Designing a nanobody against a thioredoxin family protein

How can a binder grip a protein surface where charged side chains lie among greasy ones? Covering valine and tryptophan is usually favorable, but nearby acids and bases need water or a polar partner, as does any exposed backbone. This is the problem posed by our target, a thioredoxin family protein from a Gemmatimonadota bacterium.

Target sequence: MKSCSVELVYFSGCPNAGLARDNIRAALLEVGRDDRWVEWDQEEAATPARYKPFSSPTVLVNGQDVQDVMGSPGTGMGRSCRAGDTPSVHQIVKAIRGNG

Starting nanobody: QVQLQESGGGLVQAGGSLTLSCAVSGLTSSNNPTGWFRQAPGKEREFVAAIIGPGDITYYTDSVKGRFTISRDNAKNTVFLQMNSLKPEDTAVYYCAADILGDVISVPRESFYKYWGQGTQVTVSS

This is the structural model for those sequences.
């Protein structure tokens, strides 16, 4: 039984978090899973530091950013919130199926 | 009807180990998110660790990662927190918390968890 974690990282006030949630839900339905996902608000003090450098919204599958082919999560630089950077259903499905 | 009961707290020397247990009754699913929080004197209660089913996926606050391990025995409806390499700053009342939720889990947020135990004291001496 393969565990597959899905995490949404966002900051309050980013209008694209809702689209990311919709895309996660659609991706899970497409792969036939009813797994839950975890959300991290980057402005919440209790959120572990490793989530704070990510752009908003970021979707991680098994800890890997679904949009990051060569790099790792951010380097502590400032966050951005751009509609064009929202992870797509296709990217999330690919990550879930490939674990990657 | 839902009850959480912590056990295993006590006094331990720095560098030592301790295992906390949380017995969960009144919930029907081993998949319910279950976590540990702690409150040191004069501080706000803070997230420590959580275990999310299915798959027993775990999350930790930075200060305990690598030293603490959360686990679950589904047959006994019990969640454990194994605490190794304990430091005086780990001294706190430790609370077990759980909830019944659908799609979204906000792991470190205290208000996400509906059910709470009464707490167990952990004291780490230098």
């Amino acid at each position: 039984m393969k565990s597959c974690s899905v995490e949404l990282v966002y900051f309050s006030g980013c209008p694209n978090a809702g689209l990311a949630r919709d895309n996660i839900r659609a991706a899970l339905l497409e792969v036939g899973r009813d797994d839950r996902w975890v959300e991290w608000d980057q402005e919440e003090a209790a959120t572990p530091a490793r989530y704070k450098p990510f752009s908003s919204p970021t979707v991680l599958v098994n800890g890997q950013d679904v949009q990051d082919v060569m790099g790792s999560p951010g380097t502590g630089m400032g966050r951005s919130c751009r509609a064009g950077d929202t992870p797509s259903v296709h990217q999330i499905v690919k990550a879930i199926r490939g674990n990657g | 009807q839902v009850q959480l009961q912590e056990s295993g707290g006590g006094l331990v020397q720095a560098g030592g180990s301790l295992t906390l247990s949380c017995a969960v009754s009144g919930l029907t699913s081993s998949n319910n998110p279950t976590g540990w929080f702690r409150q040191a004197p004069g501080k706000e209660r803070e997230f420590v660790a959580a275990i999310i089913g299915p798959g027993d996926i775990t999350y930790y606050t930075d200060s305990v990662k690598g030293r603490f391990t959360i686990s679950r025995d589904n047959a006994k409806n019990t969640v454990f927190l194994q605490m190794n390499s304990l430091k005086p700053e780990d001294t706190a009342v430790y609370y077990c918390a759980a909830d019944i939720l659908g799609d979204v889990i906000s792991v470190p947020r205290e208000s996400f968890y509906k059910y709470w135990g009464q707490g167990t004291q952990v004291t780490v001496s230098s």

All structures and binding effects here are computational predictions, with no experimental measurement behind them. Numbering runs sequentially along each chain and follows no antibody scheme. Each candidate carries substitutions in the nanobody and is compared with the reference, the best design so far.

1. Binder Tyr59, in CDR2, rests against target Glu7, Val38 and Trp40. What happens with arginine in its place? Result: The candidate ranks lower, and its position on the target becomes uncertain. A flexible, charged chain may be a poor substitute for a ring on this partly hydrophobic patch.

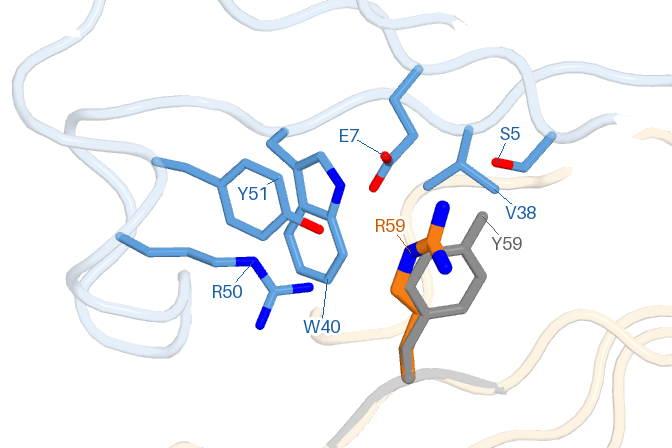
Arginine in place of Tyr59, overlaid on the reference pose near target Glu7, Val38 and Trp40, with the old side chain gray, the new one orange and target residues blue. Each close-up shows one of several predicted models, with close polar atoms joined by dashes; the text counts only contacts that most of the models share.

2. Binder Arg109, in CDR3, forms salt bridges with target Asp41 and Glu44. What does tyrosine do here? Result: The substitution is predicted to be neutral. Tyrosine hydrogen-bonds to Asp41 and lies against Glu44, apparently compensating for the lost charge pairing.

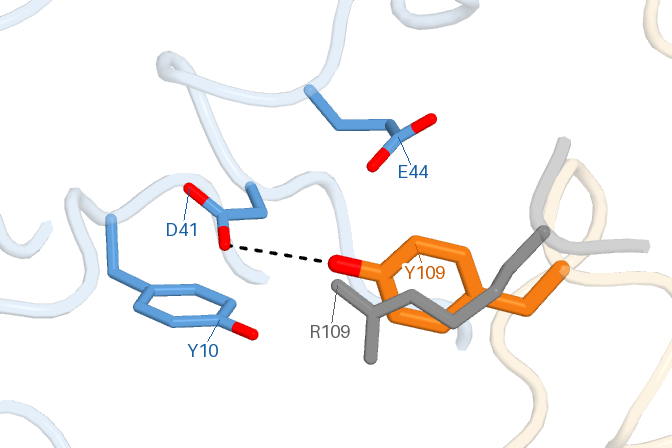
Tyrosine in place of Arg109, with target Tyr10, Asp41 and Glu44.

3. Binder Pro54, in CDR2, only grazes target Asp35. How does valine compare? Result: The ranking hardly moves. Valine finds no lasting partner, although binder Ile52 now meets target Val38. Position 54 seems peripheral.

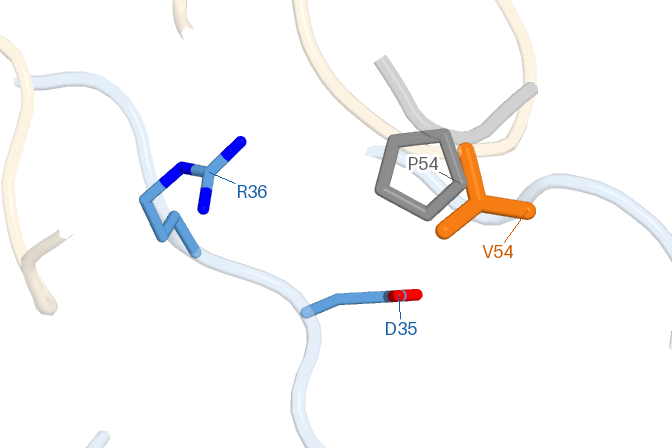
Valine in place of Pro54, with target Asp35 and Arg36.

4. Binder Gly53, next door, has no consistent target contact. What follows from aspartate in its place? Result: The modelled interface is about as good as before. Aspartate forms a salt bridge with target Arg36, but the cost of taking charges out of water may cancel the gain.

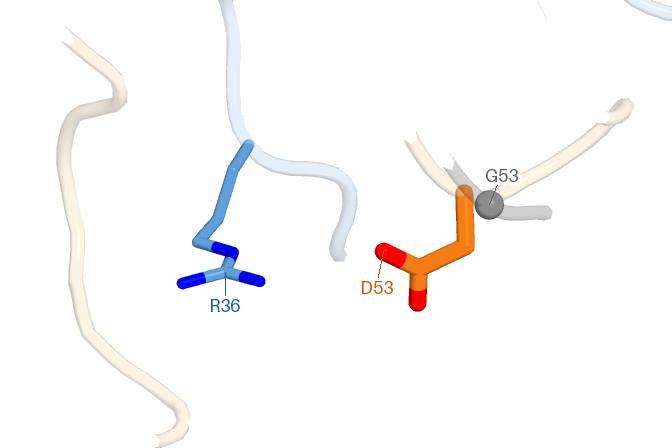
Aspartate in place of Gly53, with target Arg36.

5. Binder Gly55 brushes target Ser3. Ile105, in CDR3, sits against target Arg36 and Val38 and makes backbone hydrogen bonds with Trp37 and Glu39, while Arg109 pairs with Asp41 and Glu44. What if we put serine at 55, glutamine at 105 and lysine at 109? Result: Together they are predicted to be neutral. Ser55 remains marginal, Gln105 keeps only the backbone bond to Glu39, and Lys109 pairs with Asp41 while touching Glu44. Individual effects cannot be separated.

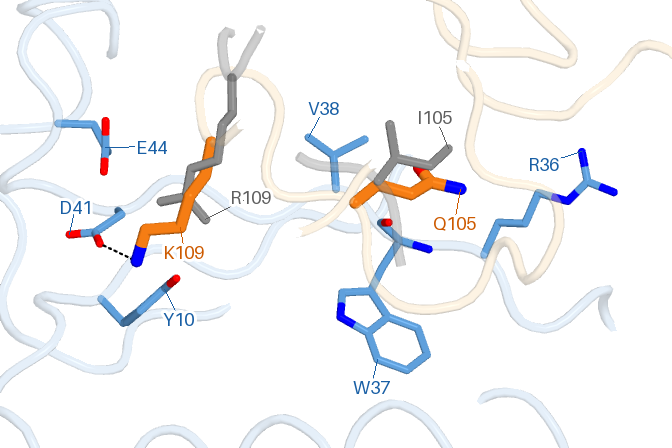
Glutamine in place of Ile105 and lysine in place of Arg109, with target Arg36, Val38, Asp41 and Glu44.

6. Binder Gly102, in CDR3, lies just within reach of target Arg36. What does serine change? Result: The candidate ranks level with the reference. A hydrogen bond forms from its backbone to Arg36, without evident benefit.

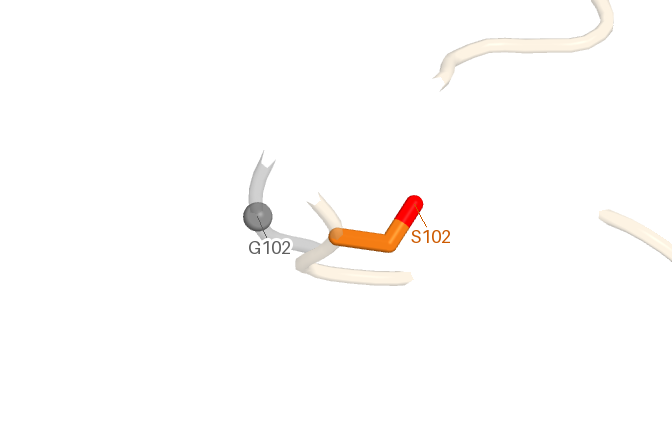
Serine in place of Gly102, with no target residue near enough to draw.

7. Binder Val107, in CDR3, covers target Val38 and Trp40. How does proline fare there? Result: The modelled interface improves, and this becomes the reference. Proline covers the same residues, and binder Arg109 gains a hydrogen bond to target Tyr10. The ring may hold the loop in a suitable shape while preserving hydrophobic contact.

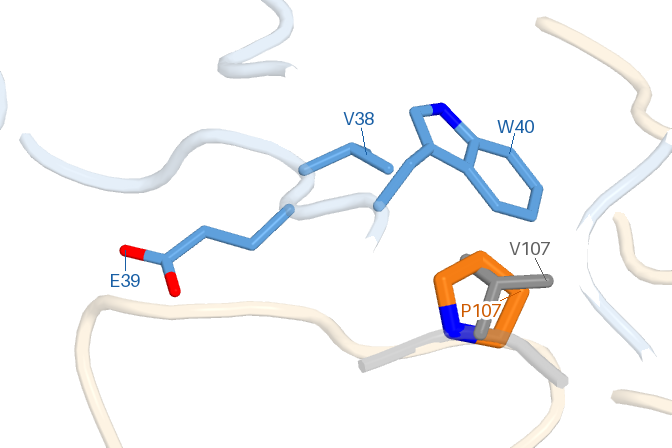
Proline in place of Val107, with target Val38, Glu39 and Trp40.

8. Binder Asp103, in CDR3, pairs with target Arg25 and meets Trp37 through packing and a backbone hydrogen bond. Tyr59 rests on target Glu7, Val38 and Trp40, and Arg109 engages Tyr10, Asp41 and Glu44. What about lysine at 59, glycine at 103 and leucine at 109? Result: The candidate ranks far lower, with no dependable binding arrangement. Losing the tyrosine is a plausible cause, but any of these substitutions could contribute.

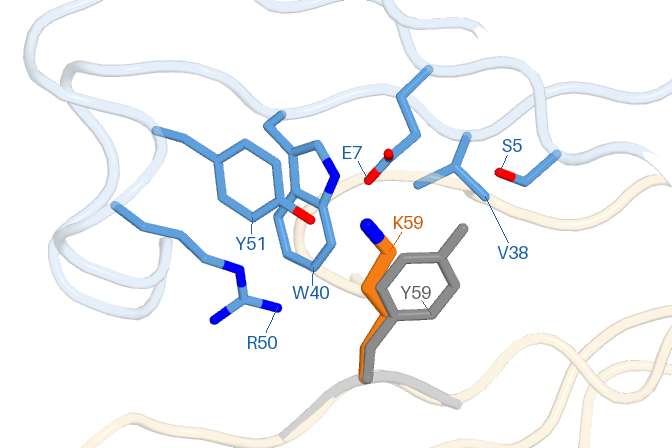
Lysine in place of Tyr59, overlaid on the reference pose near target Glu7, Val38 and Trp40.

9. Binder Gly55 and Gly102 skim target Ser3 and Arg36, respectively, and Tyr59 retains its patch around Trp40. What comes of serine at 55, valine at 59 and leucine at 102? Result: The modelled interface deteriorates sharply, and the nanobody cannot be placed reliably. Valine may be too short to replace the ring, though its effect is not isolated.

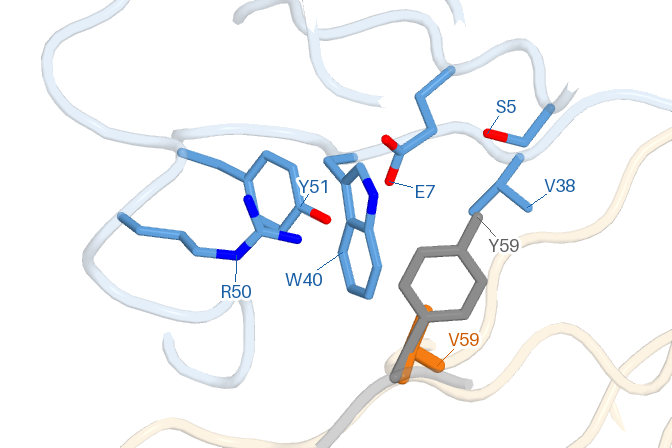
Valine in place of Tyr59, with target Glu7, Val38 and Trp40.

10. What does aspartate do in place of binder Gly102, at the edge of target Arg36? Result: The predicted effect is neutral. No salt bridge forms, and binder Arg109 loses its bond to target Tyr10. Nearby opposite charges do not necessarily pair.

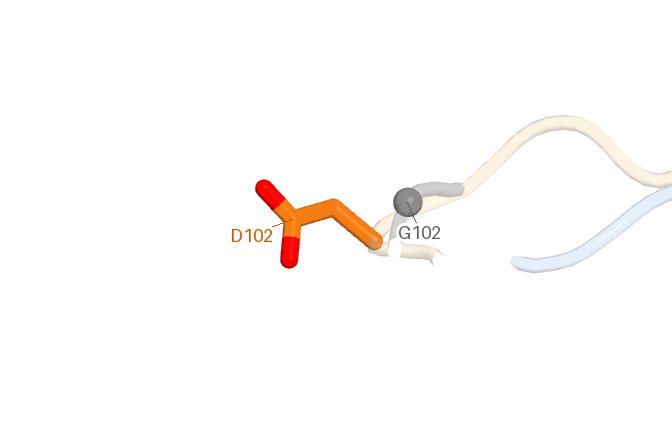
Aspartate in place of Gly102, with no target residue close enough to show.

11. Binder Asp103 engages target Arg25 and Trp37. How does serine behave in its place? Result: The ranking is essentially unchanged. Serine gives up the salt bridge, keeps the Trp37 contacts and hydrogen-bonds to target Asp35, while binder Arg109 packs less against Glu44. The charge at 103 appears replaceable.

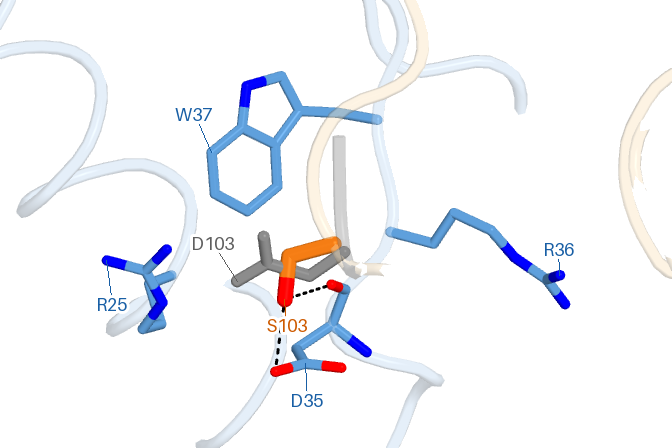
Serine in place of Asp103, with target Arg25, Asp35 and Trp37.

12. Binder Ser106, in CDR3, makes slight contact with target Glu39. What happens with glycine? Result: The substitution is predicted to be deleterious, leaving the pose in doubt. So small a contact hardly explains this; glycine may loosen the stretch of loop that lies along the target strand.

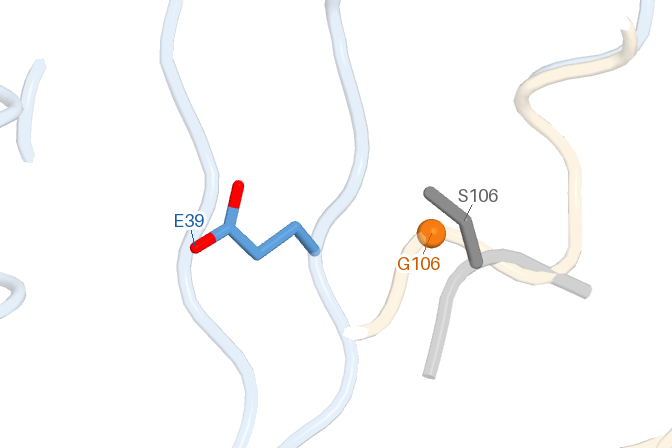
Glycine in place of Ser106, with target Glu39.

13. Binder Pro108, in CDR3, leans on target Trp40 and Ala46. What is the effect of serine here? Result: The candidate ranks higher and is our new reference. Serine keeps only the Ala46 contact, and binder Arg109 loses its Tyr10 bond and its packing on Glu44. These contacts do not explain the gain; perhaps the loop sits more comfortably without consecutive prolines.

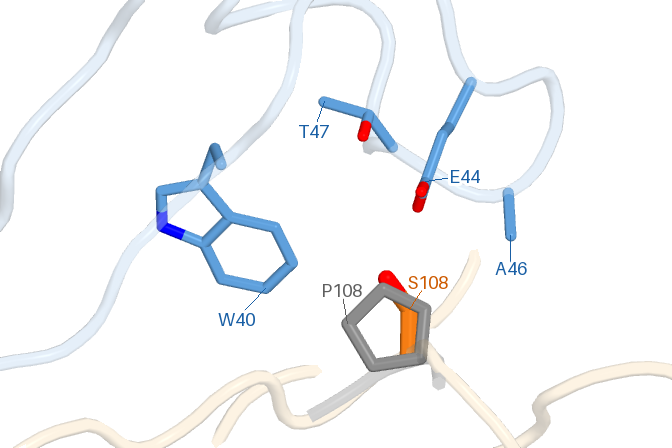
Serine in place of Pro108, with target Trp40 and Ala46.

14. Binder Gly53 now grazes target Arg36, Asp103 engages Arg25 and Trp37, and Pro107 covers Val38 and Trp40. What about asparagine at 53, tryptophan at 103 and valine at 107? Result: The modelled interface deteriorates. Asn53 finds no steady partner, and Val107 keeps proline's contacts. Trp103 only skims target Asp34, Arg36 and Trp37, losing the salt bridge and backbone bond. Its bulk may be responsible, but the earlier beneficial proline is also gone.

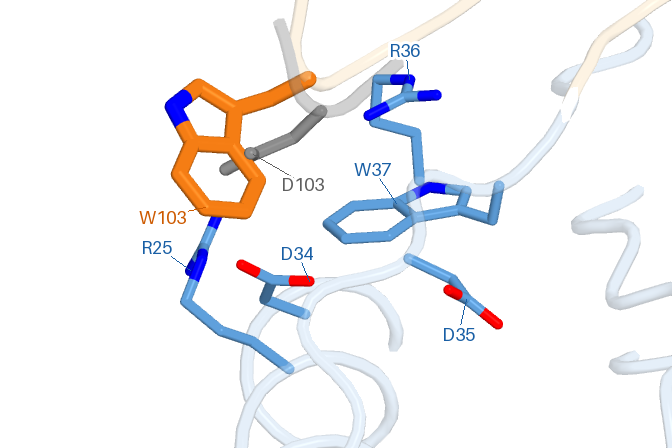
Tryptophan in place of Asp103, with target Arg25, Asp34, Arg36 and Trp37.

15. Binder Asn31, in CDR1, scarcely reaches target Arg36. What does aspartate bring? Result: The candidate ranks about the same. Aspartate makes no persistent contact, so its charge seems unused, although binder Leu101 now settles against Arg36.

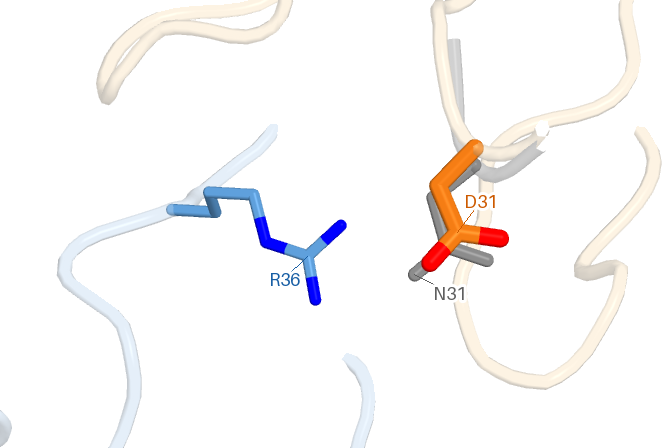
Aspartate in place of Asn31, with target Arg36.

16. How does threonine fare in place of binder Tyr59, which lies against target Glu7, Val38 and Trp40? Result: It is predicted to be strongly deleterious, and no trustworthy pose emerges. With this substitution isolated, we can infer that a hydroxyl on a short side chain cannot stand in for the aromatic ring.

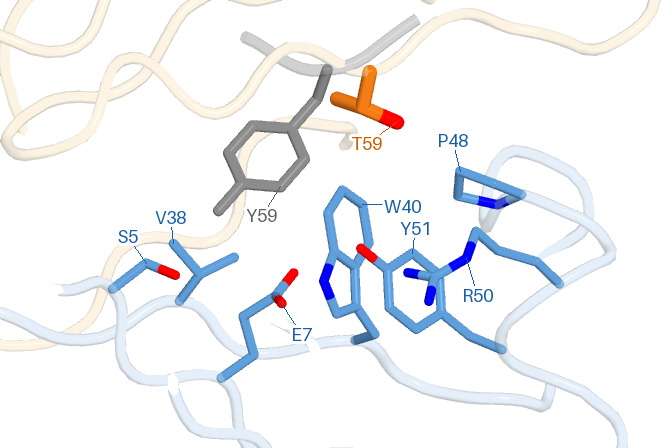
Threonine in place of Tyr59, with target Glu7, Val38 and Trp40.

17. Binder Asn31 borders target Arg36, Ile57 in CDR2 rests on Ser5, and Asp103 engages Arg25 and Trp37. What follows from aspartate at 31 and threonine at both 57 and 103? Result: The combination is predicted to be beneficial, and all three substitutions enter the reference. Asp31 has no stable contact, and Thr57 just brushes Ser5. Thr103 loses the salt bridge but packs against target Asp35 and Trp37, keeping the backbone bond. A neutral residue may suit Asp35's neighborhood, yet serine alone brought no gain, and the credit remains shared.

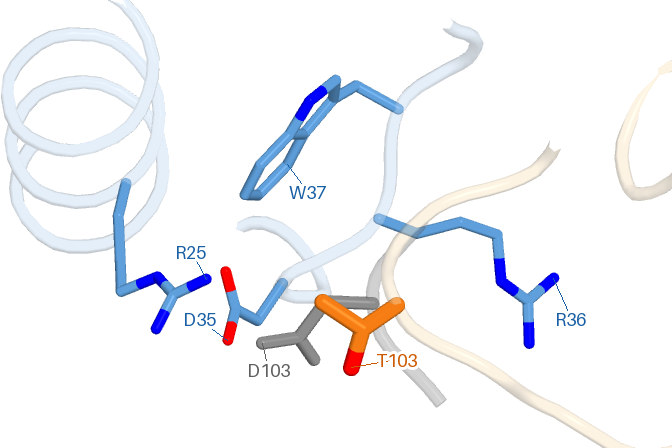
Threonine in place of Asp103, with target Arg25, Asp35 and Trp37.

18. Binder Ser106 still only grazes target Glu39. What happens with histidine in its place? Result: The modelled interface improves, and the reference now includes His106. Its ring lies against Glu39, although binder Arg109 loses its salt bridge to Asp41. Added contact and a backbone less flexible than glycine's could explain why it outperforms both smaller residues.

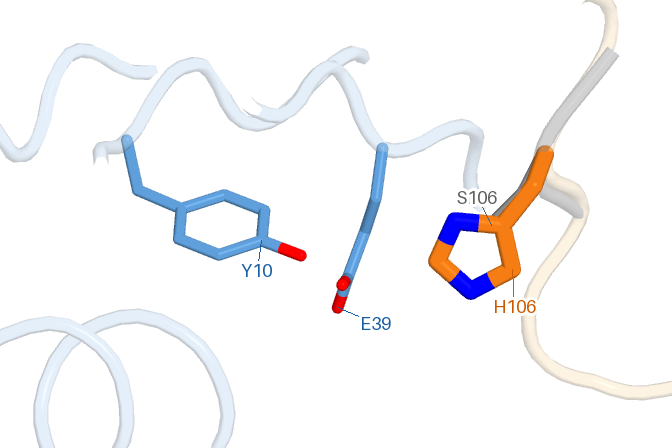
Histidine in place of Ser106, with target Tyr10 and Glu39.

19. Binder Pro54 skims target Ser3 and Arg36, Tyr59 rests on Trp40, and Ile105 packs on Arg36 and Val38 while bonding to the target backbone. What about valine at 54, arginine at 59 and leucine at 105? Result: This candidate ranks far lower. Val54 has no lasting contact, and Leu105 keeps the backbone bonds and Val38 but loses Arg36. Binder Ile52 also reaches Val38. Arg59 touches Trp40, pairs with Glu7 and hydrogen-bonds to target Tyr51. These attractive contacts do not explain the decline, which agrees with earlier losses of Tyr59 without isolating it.

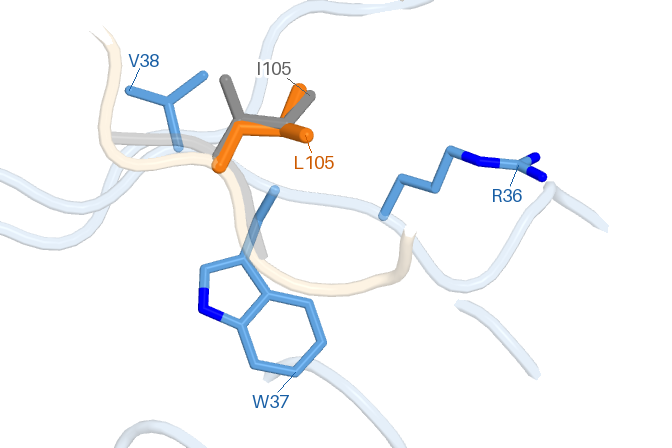
Leucine in place of Ile105, with target Arg36, Trp37 and Val38.

The best design is candidate 18, carrying Asp31, Thr57, Thr103, His106, Pro107 and Ser108. It ranks far higher than the starting nanobody, and its interface is predicted with confidence.

Final nanobody: QVQLQESGGGLVQAGGSLTLSCAVSGLTSSDNPTGWFRQAPGKEREFVAAIIGPGDTTYYTDSVKGRFTISRDNAKNTVFLQMNSLKPEDTAVYYCAADILGTVIHPSRESFYKYWGQGTQVTVSS

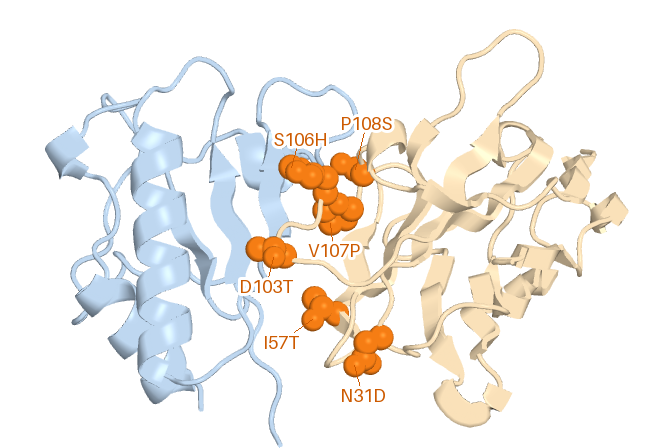
The final complex, with the target pale blue, the binder pale orange and side chains that differ from the start shown as orange spheres.

What, then, does this target want? The predictions favor a CDR3 laid along target residues 35 to 40, with binder Thr103 and Ile105 making backbone hydrogen bonds to Trp37 and Glu39. Binder Leu101, Val104 and Ile105 supply nonpolar packing along this stretch. Small polar side chains suit position 103, histidine suits 106 beside target Glu39, and proline at 107 covers target Val38 and Trp40, followed by serine against Ala46. Position 109 accepts arginine or tyrosine near the target's acids.

Outside CDR3, the predictions favor keeping Tyr59 against target Trp40, while framework Asp62 bonds to the backbone of target Ala49. They argue against short or positively charged replacements at 59, glycine at 106 and, less certainly, bulk at 103. Adding an acid near target Arg36 brings no predicted gain by itself, so loop shape and close packing appear to matter more than extra salt bridges.